# Side-chain swaps in an antibody Fv against a DUF600 family protein

The target is a DUF600 family protein from Gammaproteobacteria: MENIDTLYLSIARNIINNTSSSWDSAEINAEVFDGTVKLKGGYHCNNIFTTFKFRHFDRKIISDFESIHLITTENLDNNWNRAKFTLEPSGDFNMEFEWDQELADEIERLNNE

The starting Fv, numbered sequentially along its heavy (H:) and light (L:) chains: VH: QVQLQESGPGLVKPSETLSLTCTVSGFSVEDSNGHWVRQAPGKGLEWLGVIDGDGDTDYNTPFTSRLTISVDTSKNQFSLKLSSVTAADTAVYYCARDEGQPFDHWGQGTLVTVSS VL: EIVLTQSPDFQSVTPKEKVTITCRASQSVSSHVHWYQQKPDQSPKLLIKHSDTLESGIPSRFSGSGSGTDFTLTINSLEAEDAATYYCQQSKNFPWTFGQGTKLEIK

The predicted pose of the binder on its target:
Amino acid sequence: MENIDTLYLSIARNIINNTSSSWDSAEINAEVFDGTVKLKGGYHCNNIFTTFKFRHFDRKIISDFESIHLITTENLDNNWNRAKFTLEPSGDFNMEFEWDQELADEIERLNNE
Amino acid sequence: QVQLQESGPGLVKPSETLSLTCTVSGFSVEDSNGHWVRQAPGKGLEWLGVIDGDGDTDYNTPFTSRLTISVDTSKNQFSLKLSSVTAADTAVYYCARDEGQPFDHWGQGTLVTVSS
Amino acid sequence: EIVLTQSPDFQSVTPKEKVTITCRASQSVSSHVHWYQQKPDQSPKLLIKHSDTLESGIPSRFSGSGSGTDFTLTINSLEAEDAATYYCQQSKNFPWTFGQGTKLEIK
């Protein structure tokens, strides 16, 4: 399994390959649960937000988020089902994790149907 | 369980528009990519195009002037229109889904014959 | 456009033999090649995703390998039910493309 720094770099490279040549900031919002990864996001350029077409990303981004989830949740007290990755052209990035109880309840309901 | 089903006329006259609908269940068209693939009798698979839940599309190059794919989230459907058809467009048409995985679920396929 | 070329086009095979089908891409597709099985009058069925990952519910006699431009589907100990046409498909770049197909028949 790749280490987490390599996974962050992989996500960042994928973002850069899917932005315009001039951009100010980018974000990906992930829902990660039960081996499923759903992505939303885009980038800002001159106060205009352009959504990503994730079908144009290298498909490795799905396994990147799955691996990050596995690495960062080995301690059950710090589980999460939402992540926000932000990136600036300088290479500065941030990853925030969140537990969304409503999402967890909905997934449990669908699994029991 | 995930299901896709194609529907539409099985016979279309030359120069007219072929119109098909894919009705899906077990997932939302908002959360996945909907694809159309066709297969002429005795031939291989040909990818036609894709639509996402926001209505954004990519089309295979030969079809860019004739193909329209659309999505109706309220009906959980996506659709294909191929204009100006000829006998060369006779094929089995499949709808298929991808959720970051390649075509993990396919419809049953529907034969469309282009004939006078 | 990325062209996928399969080999062979056709193969007649004795049960329990090992079968190898190759797929060559006209440019690198990393590991974004997938394999489908299609039996007569049926929809294609996903066998192998991302070059080497077996889809859930697919028998372990199927395996895949490769990266870059050269990919292989292997059937260890062929069974009669494996008679079908096999397609590779790339999802690296749009337009997505399929190989021309490999038809396996049972002797």
């Amino acid at each position: 399994m790749e280490n987490i720094d390599t996974l962050y770099l992989s996500i960042a490279r994928n973002i850069i390959n899917n932005t315009s040549s001039s951009w100010d900031s980018a974000e990906i919002n992930a829902e990660v649960f039960d081996g499923t990864v759903k992505l939303k996001g885009g980038y800002h350029c001159n106060n205009i937000f352009t959504t990503f077409k994730f079908r144009h990303f290298d498909r490795k981004i799905i396994s990147d988020f799955e691996s990050i989830h596995l690495i960062t949740t080995e301690n059950l007290d710090n589980n999460w089902n939402r992540a926000k990755f932000t990136l600036e052209p300088s290479g500065d990035f941030n990853m925030e994790f969140e537990w969304d109880q409503e999402l967890a309840d909905e997934i449990e309901r669908l699994n029991n149907e | 369980q995930v299901q896709l089903q194609e529907s539409g006329p099985g016979l279309v006259k030359p120069s007219e528009t072929l119109s098909l609908t894919c009705t899906v269940s077990g997932f939302s068209v908002e959360d996945s990519n909907g694809h159309w693939v066709r297969q002429a009798p005795g031939k291989g698979l040909e990818w036609l195009g894709v639509i996402d839940g926001d209505g954004d599309t990519d089309y295979n190059t030969p079809f860019t002037s004739r193909l329209t794919i659309s999505v109706d989230t309220s009906k959980n459907q996506f659709s294909l229109k191929l204009s100006s058809v000829t006998a060369a467009d006779t094929a089995v048409y499949y709808c298929a889904r991808d959720e970051g995985q390649p075509f993990d679920h396919w419809g049953q396929g529907t034969l469309v014959t282009v004939s006078s | 456009e990325i062209v996928l070329t399969q080999s062979p086009d056709f193969q007649s095979v004795t049960p329990k033999e090992k079968v190898t089908i190759t797929c060559r891409a006209s440019q690198s597709v990393s590991s974004h090649v997938h394999w489908y099985q299609q039996k007569p009058d049926q929809s294609p069925k996903l066998l192998i995703k991302h070059s080497d990952t077996l889809e859930s519910g697919i028998p372990s006699r199927f395996s895949g390998s490769g990266s870059g431009t050269d990919f292989t589907l292997t059937i260890n100990s062929l069974e009669a039910e494996d008679a079908a046409t096999y397609y590779c498909q790339q999802s690296k770049n749009f337009p997505w493309t399929f190989g021309q197909g490999t038809k396996l028949e049972i002797k």

All structures here are computed rather than measured, so every effect on binding is a prediction too.

## H to K at L:32 and N to L at L:93

Swapping H to K at position L:32 together with N to L at position L:93 gives a predicted loss against the starting design. L:H32, in CDR-L1, hydrogen-bonds to target D58 and rests against both that residue and target R59. L:N93, in CDR-L3, has no consistent contact.

Lysine could pair with an aspartate, but it also replaces a compact ring with a flexible positive chain beside an arginine. The variant has no reliable bound model, and either swap could be responsible. Neither is kept.

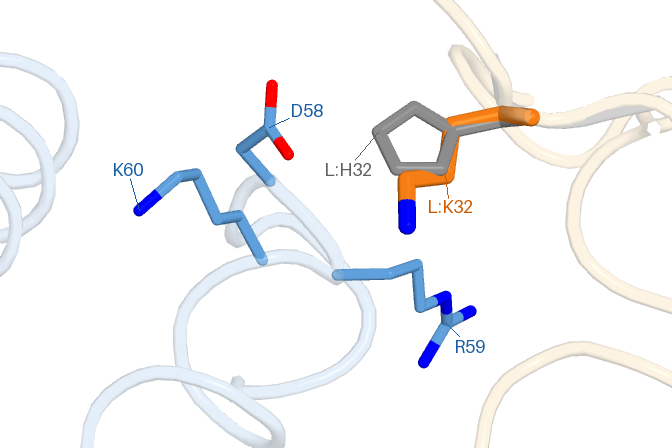
H to K at L:32, overlaid on the earlier pose near target D58, R59 and K60, with the old side chain gray, the new one orange and target residues blue. The close-ups each come from a single predicted structure, whose polar contacts are dashed; the text follows the consensus of the predictions, so the two can differ.

## D to Y at H:52 and F to Y at L:94

With D to Y at position H:52 and F to Y at position L:94, the Fv is predicted to bind worse. H:D52 in CDR-H2 forms a salt bridge with target R55, while L:F94 in CDR-L3 lies against target R55 and H56.

Both swaps therefore alter the surroundings of the same arginine, one removing a negative charge and the other adding a hydroxyl to a packing ring. The new complex is too uncertain to separate their effects, and both are dropped.

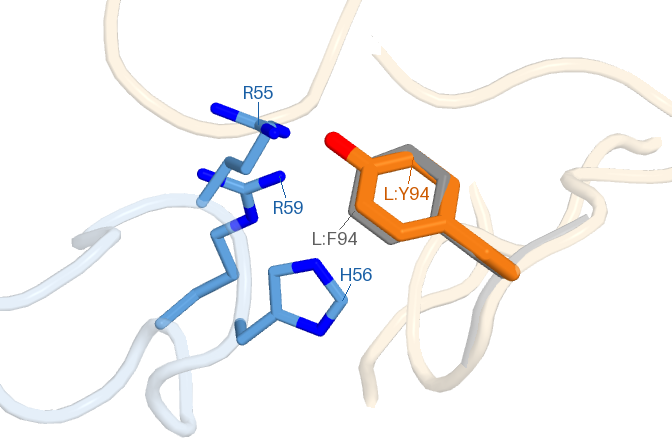
F to Y at L:94, superimposed on the earlier pose beside target R55, H56 and R59.

## V to I at H:29 and D to N at H:31

The CDR-H1 variant with V to I at position H:29 and D to N at position H:31 is expected to be a weaker binder. H:V29 makes no lasting contact with the target, whereas H:D31 touches target K38 and forms a salt bridge with it.

Asparagine keeps roughly the shape of aspartate without its charge, and the larger isoleucine might shift the loop from within. With no dependable placement for the variant, the cause stays open. The start remains the best design so far.

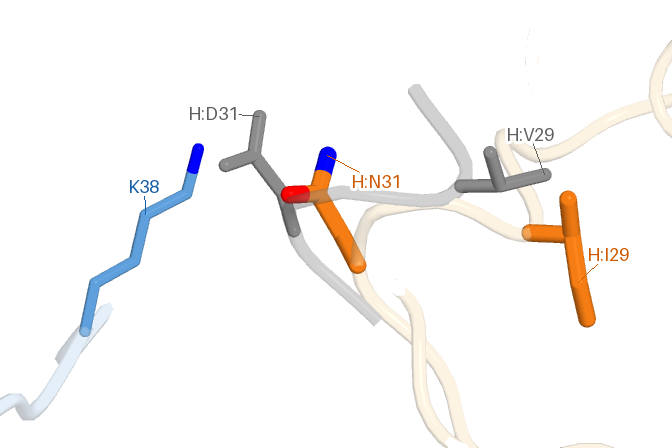
V to I at H:29 and D to N at H:31, shown with target K38.

## D to Q at H:52

On its own, D to Q at position H:52 is a predicted loss and is discarded. Glutamine can form hydrogen bonds, but it is neutral and longer than aspartate, so it cannot reproduce the salt bridge to target R55. Its actual contacts are unresolved.

Tyrosine removes the same charge in the earlier pair, and both outcomes fit the idea that this position needs an acid facing the arginine.

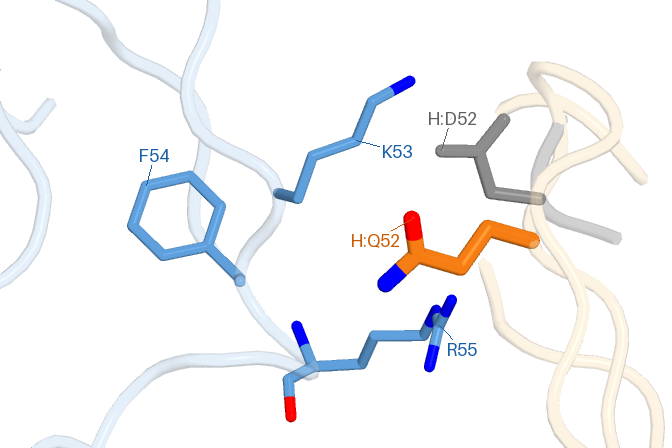
D to Q at H:52, with target K53, F54 and R55.

## F to T at L:94

Changing F to T at position L:94 is predicted to make binding worse. The phenylalanine offers a broad, flat surface to target R55 and H56, both of which end in planar groups.

Threonine is small, branched and polar, and probably cannot cover that surface, although the variant yields no trustworthy geometry to confirm this. L:F94 stays.

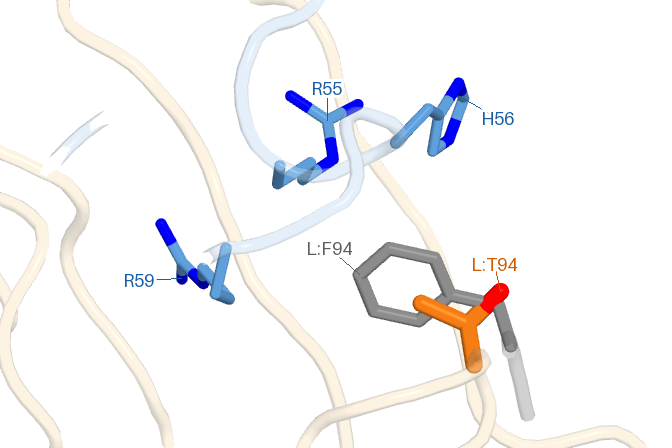
F to T at L:94, beside target R55, H56 and R59.

## H to K at L:32

Taken alone, H to K at position L:32 is expected to give a weaker binder. This swap is thus enough for a predicted loss without any change at L:93.

Where the lysine would settle is unclear. Histidine plausibly suits the spot because its mostly neutral ring can hydrogen-bond to target D58 while lying against target R59, whose charge would repel a lysine. The histidine is retained.

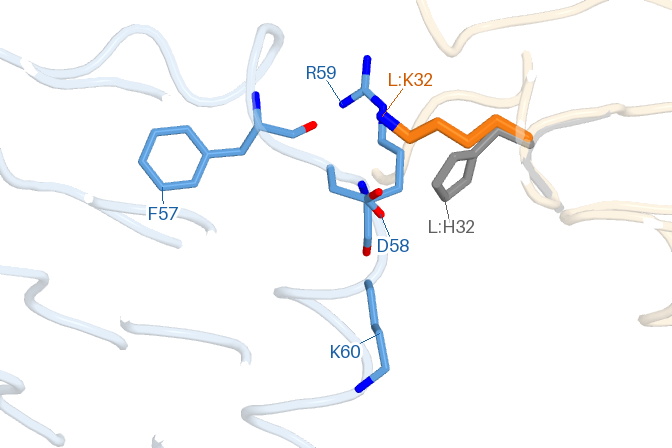
H to K at L:32, placed on the earlier pose with target F57, D58, R59 and K60.

## D to W at H:31

After a swap of D to W at position H:31, the Fv is predicted to bind about as well as before. Tryptophan still leans on target K38, but the salt bridge is gone. Elsewhere, L:H32 loses both its hydrogen bond and its packing with target D58.

The charge at H:31 therefore looks dispensable, perhaps because a large ring against the lysine makes up for it. With no predicted gain, the swap is not carried forward.

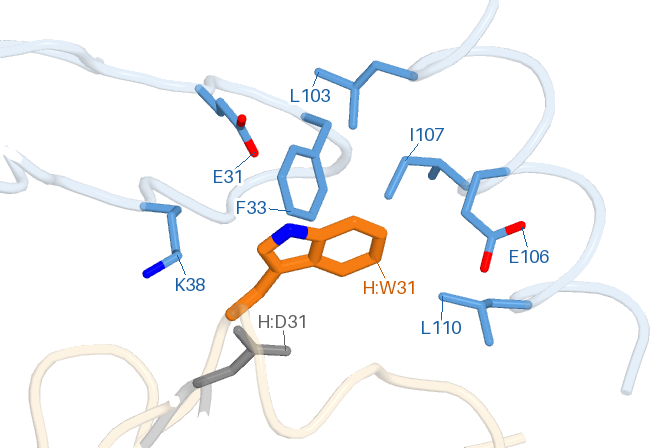
D to W at H:31, with target K38 and surrounding residues including E31, F33 and I107.

## W to D at L:96

A predicted loss follows from W to D at position L:96. This CDR-L3 tryptophan sits against target R59, and an indole ring is a good partner for arginine's flat, positive end.

Aspartate offers the opposite charge, but with much less reach and surface, so it may simply leave a gap. No bound arrangement emerges clearly for the variant, and L:W96 stays.

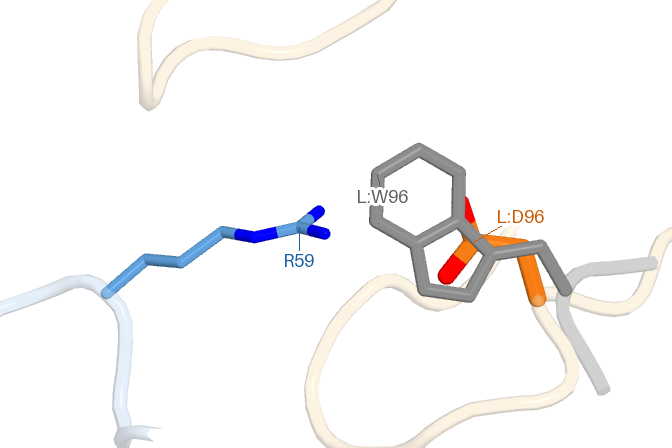
W to D at L:96, shown with target R59.

## S to R at L:30 and H to K at L:32

Combining S to R at position L:30 with H to K at position L:32 gives a variant that is predicted to bind worse. L:S30 only grazes target D58, the hydrogen-bond partner of L:H32.

The new contacts cannot be assigned, though extra positive charge may be unwelcome near target R59 and K60. Since the lysine alone is already unfavorable, all that can be said of the arginine is that it fails to rescue it. The start is still the best design so far.

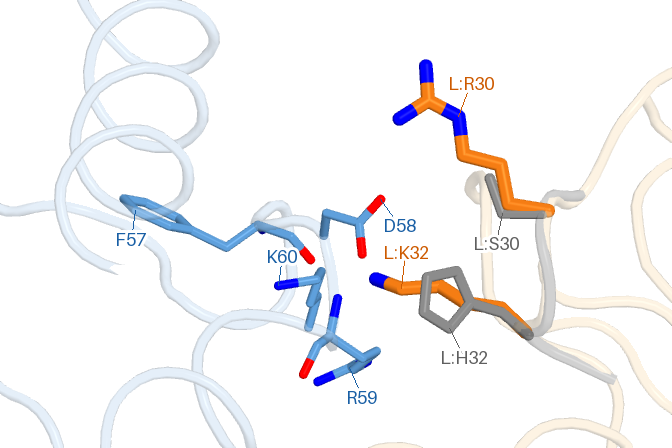
S to R at L:30 and H to K at L:32, overlaid on the earlier pose near target D58, R59 and K60.

## G to F at H:100

Swapping G to F at position H:100 gives a predicted gain. The CDR-H3 glycine makes only glancing contact with target R59 and I62, whereas phenylalanine settles against target F54 and I62. The likely benefit is that the ring covers a hydrophobic patch that glycine has no side chain to reach.

Meanwhile, H:D31 loses its packing and salt bridge with target K38, and L:H32 stops packing against target D58. The new contacts apparently outweigh these, and the variant becomes the best design so far.

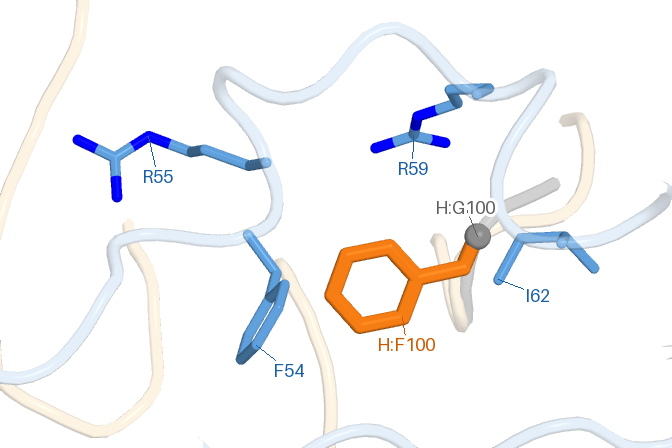
G to F at H:100, with target F54, R55, R59 and I62.

## F to I at H:100

With F to I at position H:100, the Fv is expected to be a much weaker binder than the best design so far. The ring that meets target F54 and I62 is removed, and the complex can no longer be modeled with confidence.

Isoleucine is hydrophobic too, so shape seems to matter. It is shorter and branches next to the backbone, which may fit both the patch and the loop poorly. H:F100 is kept.

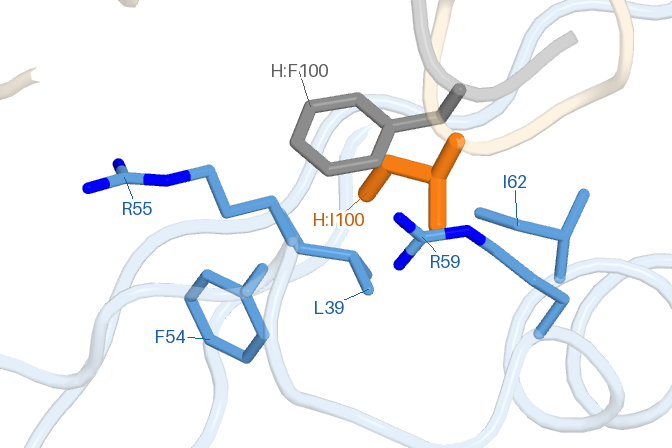
F to I at H:100, among target L39, F54, R55, R59 and I62.

## N to F at H:33 and T to H at H:57

Together, N to F at position H:33 and T to H at position H:57 produce a large predicted gain. H:N33 in CDR-H1 only brushes target R55 and R59, and H:T57 in CDR-H2 hardly reaches target R55. Afterward, H:F33 lies against that arginine and H:H57 makes a backbone hydrogen bond to it. H:F100 also picks up contact with target R59.

A snugger enclosure of target R55 is a reasonable explanation. Neither swap is tested alone, however, and a backbone bond does not show that histidine itself is needed. Both are carried into the new best design so far.

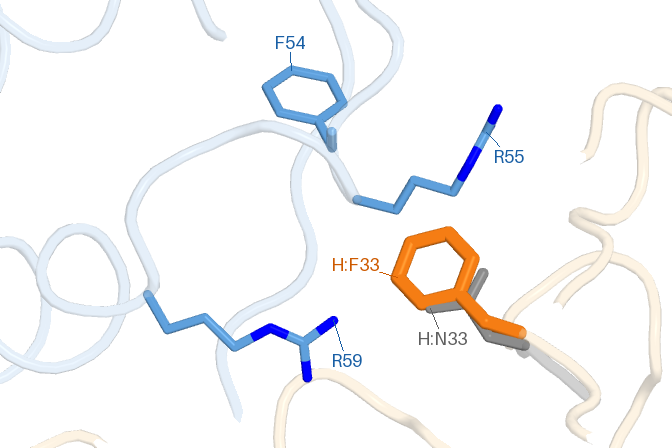
N to F at H:33, beside target F54, R55 and R59.

## D to L at H:56 and D to I at H:98

The variant carrying D to L at position H:56 and D to I at position H:98 is predicted to bind far worse. In the best design so far, H:D56 in CDR-H2 touches target K53 and R55 and forms a salt bridge with the latter. H:D98 in CDR-H3 pairs with the charge of target R59.

Hydrophobic replacements could leave both arginines partly buried with too little countercharge. The variant's placement is uncertain, as is each swap's share of the effect, and both aspartates stay.

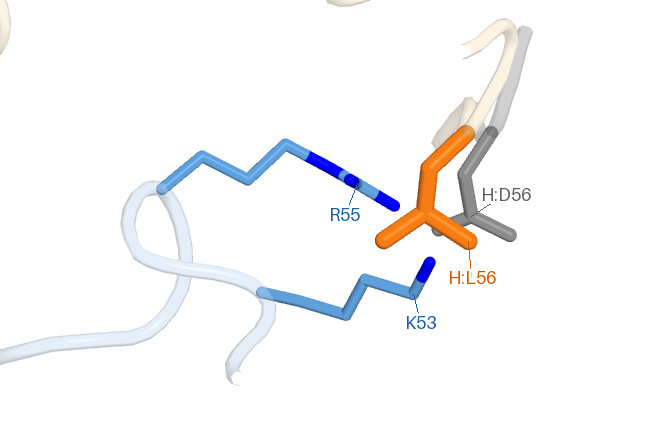
D to L at H:56, superimposed on the earlier pose with target K53 and R55.

## V to E at H:50

Changing V to E at position H:50 brings a large predicted loss. The CDR-H2 valine is only marginally in contact with target R55, while glutamate packs against it and adds a salt bridge.

Those contacts do not explain the outcome. One possibility is that burying another acid near H:D52, H:D56 and H:D58 costs more in repulsion and lost hydration than the bridge returns. The valine remains.

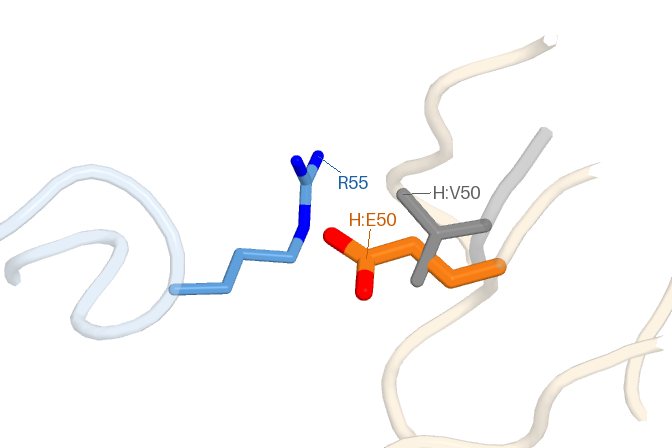
V to E at H:50, shown with target R55.

## D to E at H:58 and F to S at H:100

Pairing D to E at position H:58 with F to S at position H:100 is expected to make a far weaker binder. H:D58 in CDR-H2 forms a salt bridge with target R55 and a hydrogen bond with target H56, while H:F100 covers target F54, R59 and I62.

Glutamate keeps the charge but may overshoot, and serine gives up the aromatic surface. The latter fits the earlier results at H:100, but without a credible bound model or separate swaps, the blame cannot be divided. Neither is adopted.

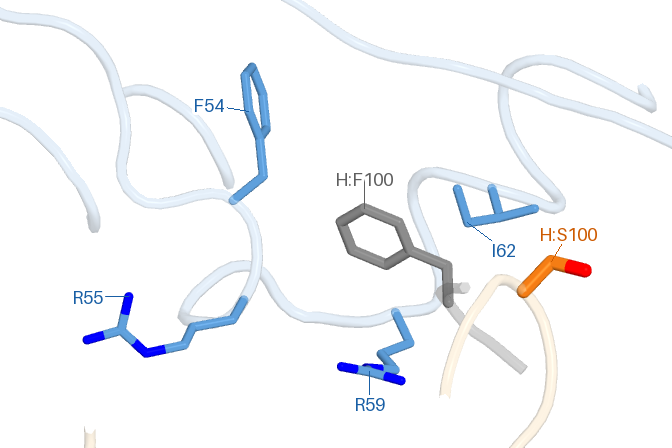
F to S at H:100, placed on the earlier pose near target F54, R55, R59 and I62.

## The final design and what the target wants

The best design overall carries N to F at H:33, T to H at H:57 and G to F at H:100. Its interface is modeled with confidence, and it is predicted to bind far better than the start.

Final sequence: VH: QVQLQESGPGLVKPSETLSLTCTVSGFSVEDSFGHWVRQAPGKGLEWLGVIDGDGDHDYNTPFTSRLTISVDTSKNQFSLKLSSVTAADTAVYYCARDEFQPFDHWGQGTLVTVSS VL: EIVLTQSPDFQSVTPKEKVTITCRASQSVSSHVHWYQQKPDQSPKLLIKHSDTLESGIPSRFSGSGSGTDFTLTINSLEAEDAATYYCQQSKNFPWTFGQGTKLEIK

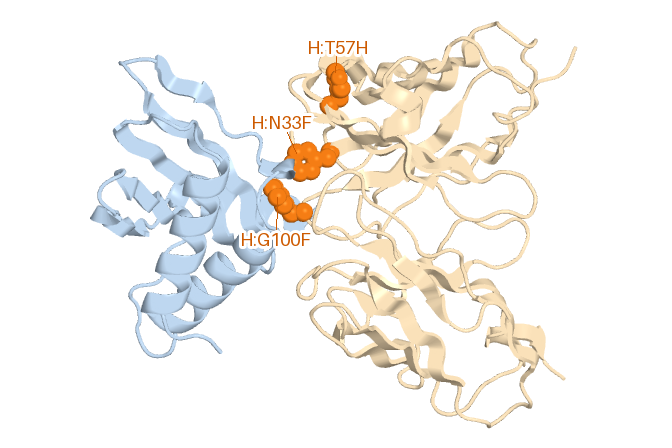
The whole final complex, with the target pale blue, the binder pale orange and the side chains that differ from the start as orange spheres.

The predictions favor surrounding target R55 and R59 with both acids and aromatic rings. For target R55, that means aspartates at H:52, H:56 and H:58, phenylalanines at H:33 and L:94, and the backbone hydrogen bond at H:57. For target R59, it means H:D98, L:W96 and L:H32, plus H:F100, whose ring also covers target F54 and I62. L:H32 and L:K92 supply polar partners for target D58, while the salt bridge from H:31 to target K38 appears optional.

The same predictions argue against neutralizing the acids that face the arginines, trading the packing rings for smaller side chains, placing lysine at L:32, or crowding target R55 with a further acid at H:50.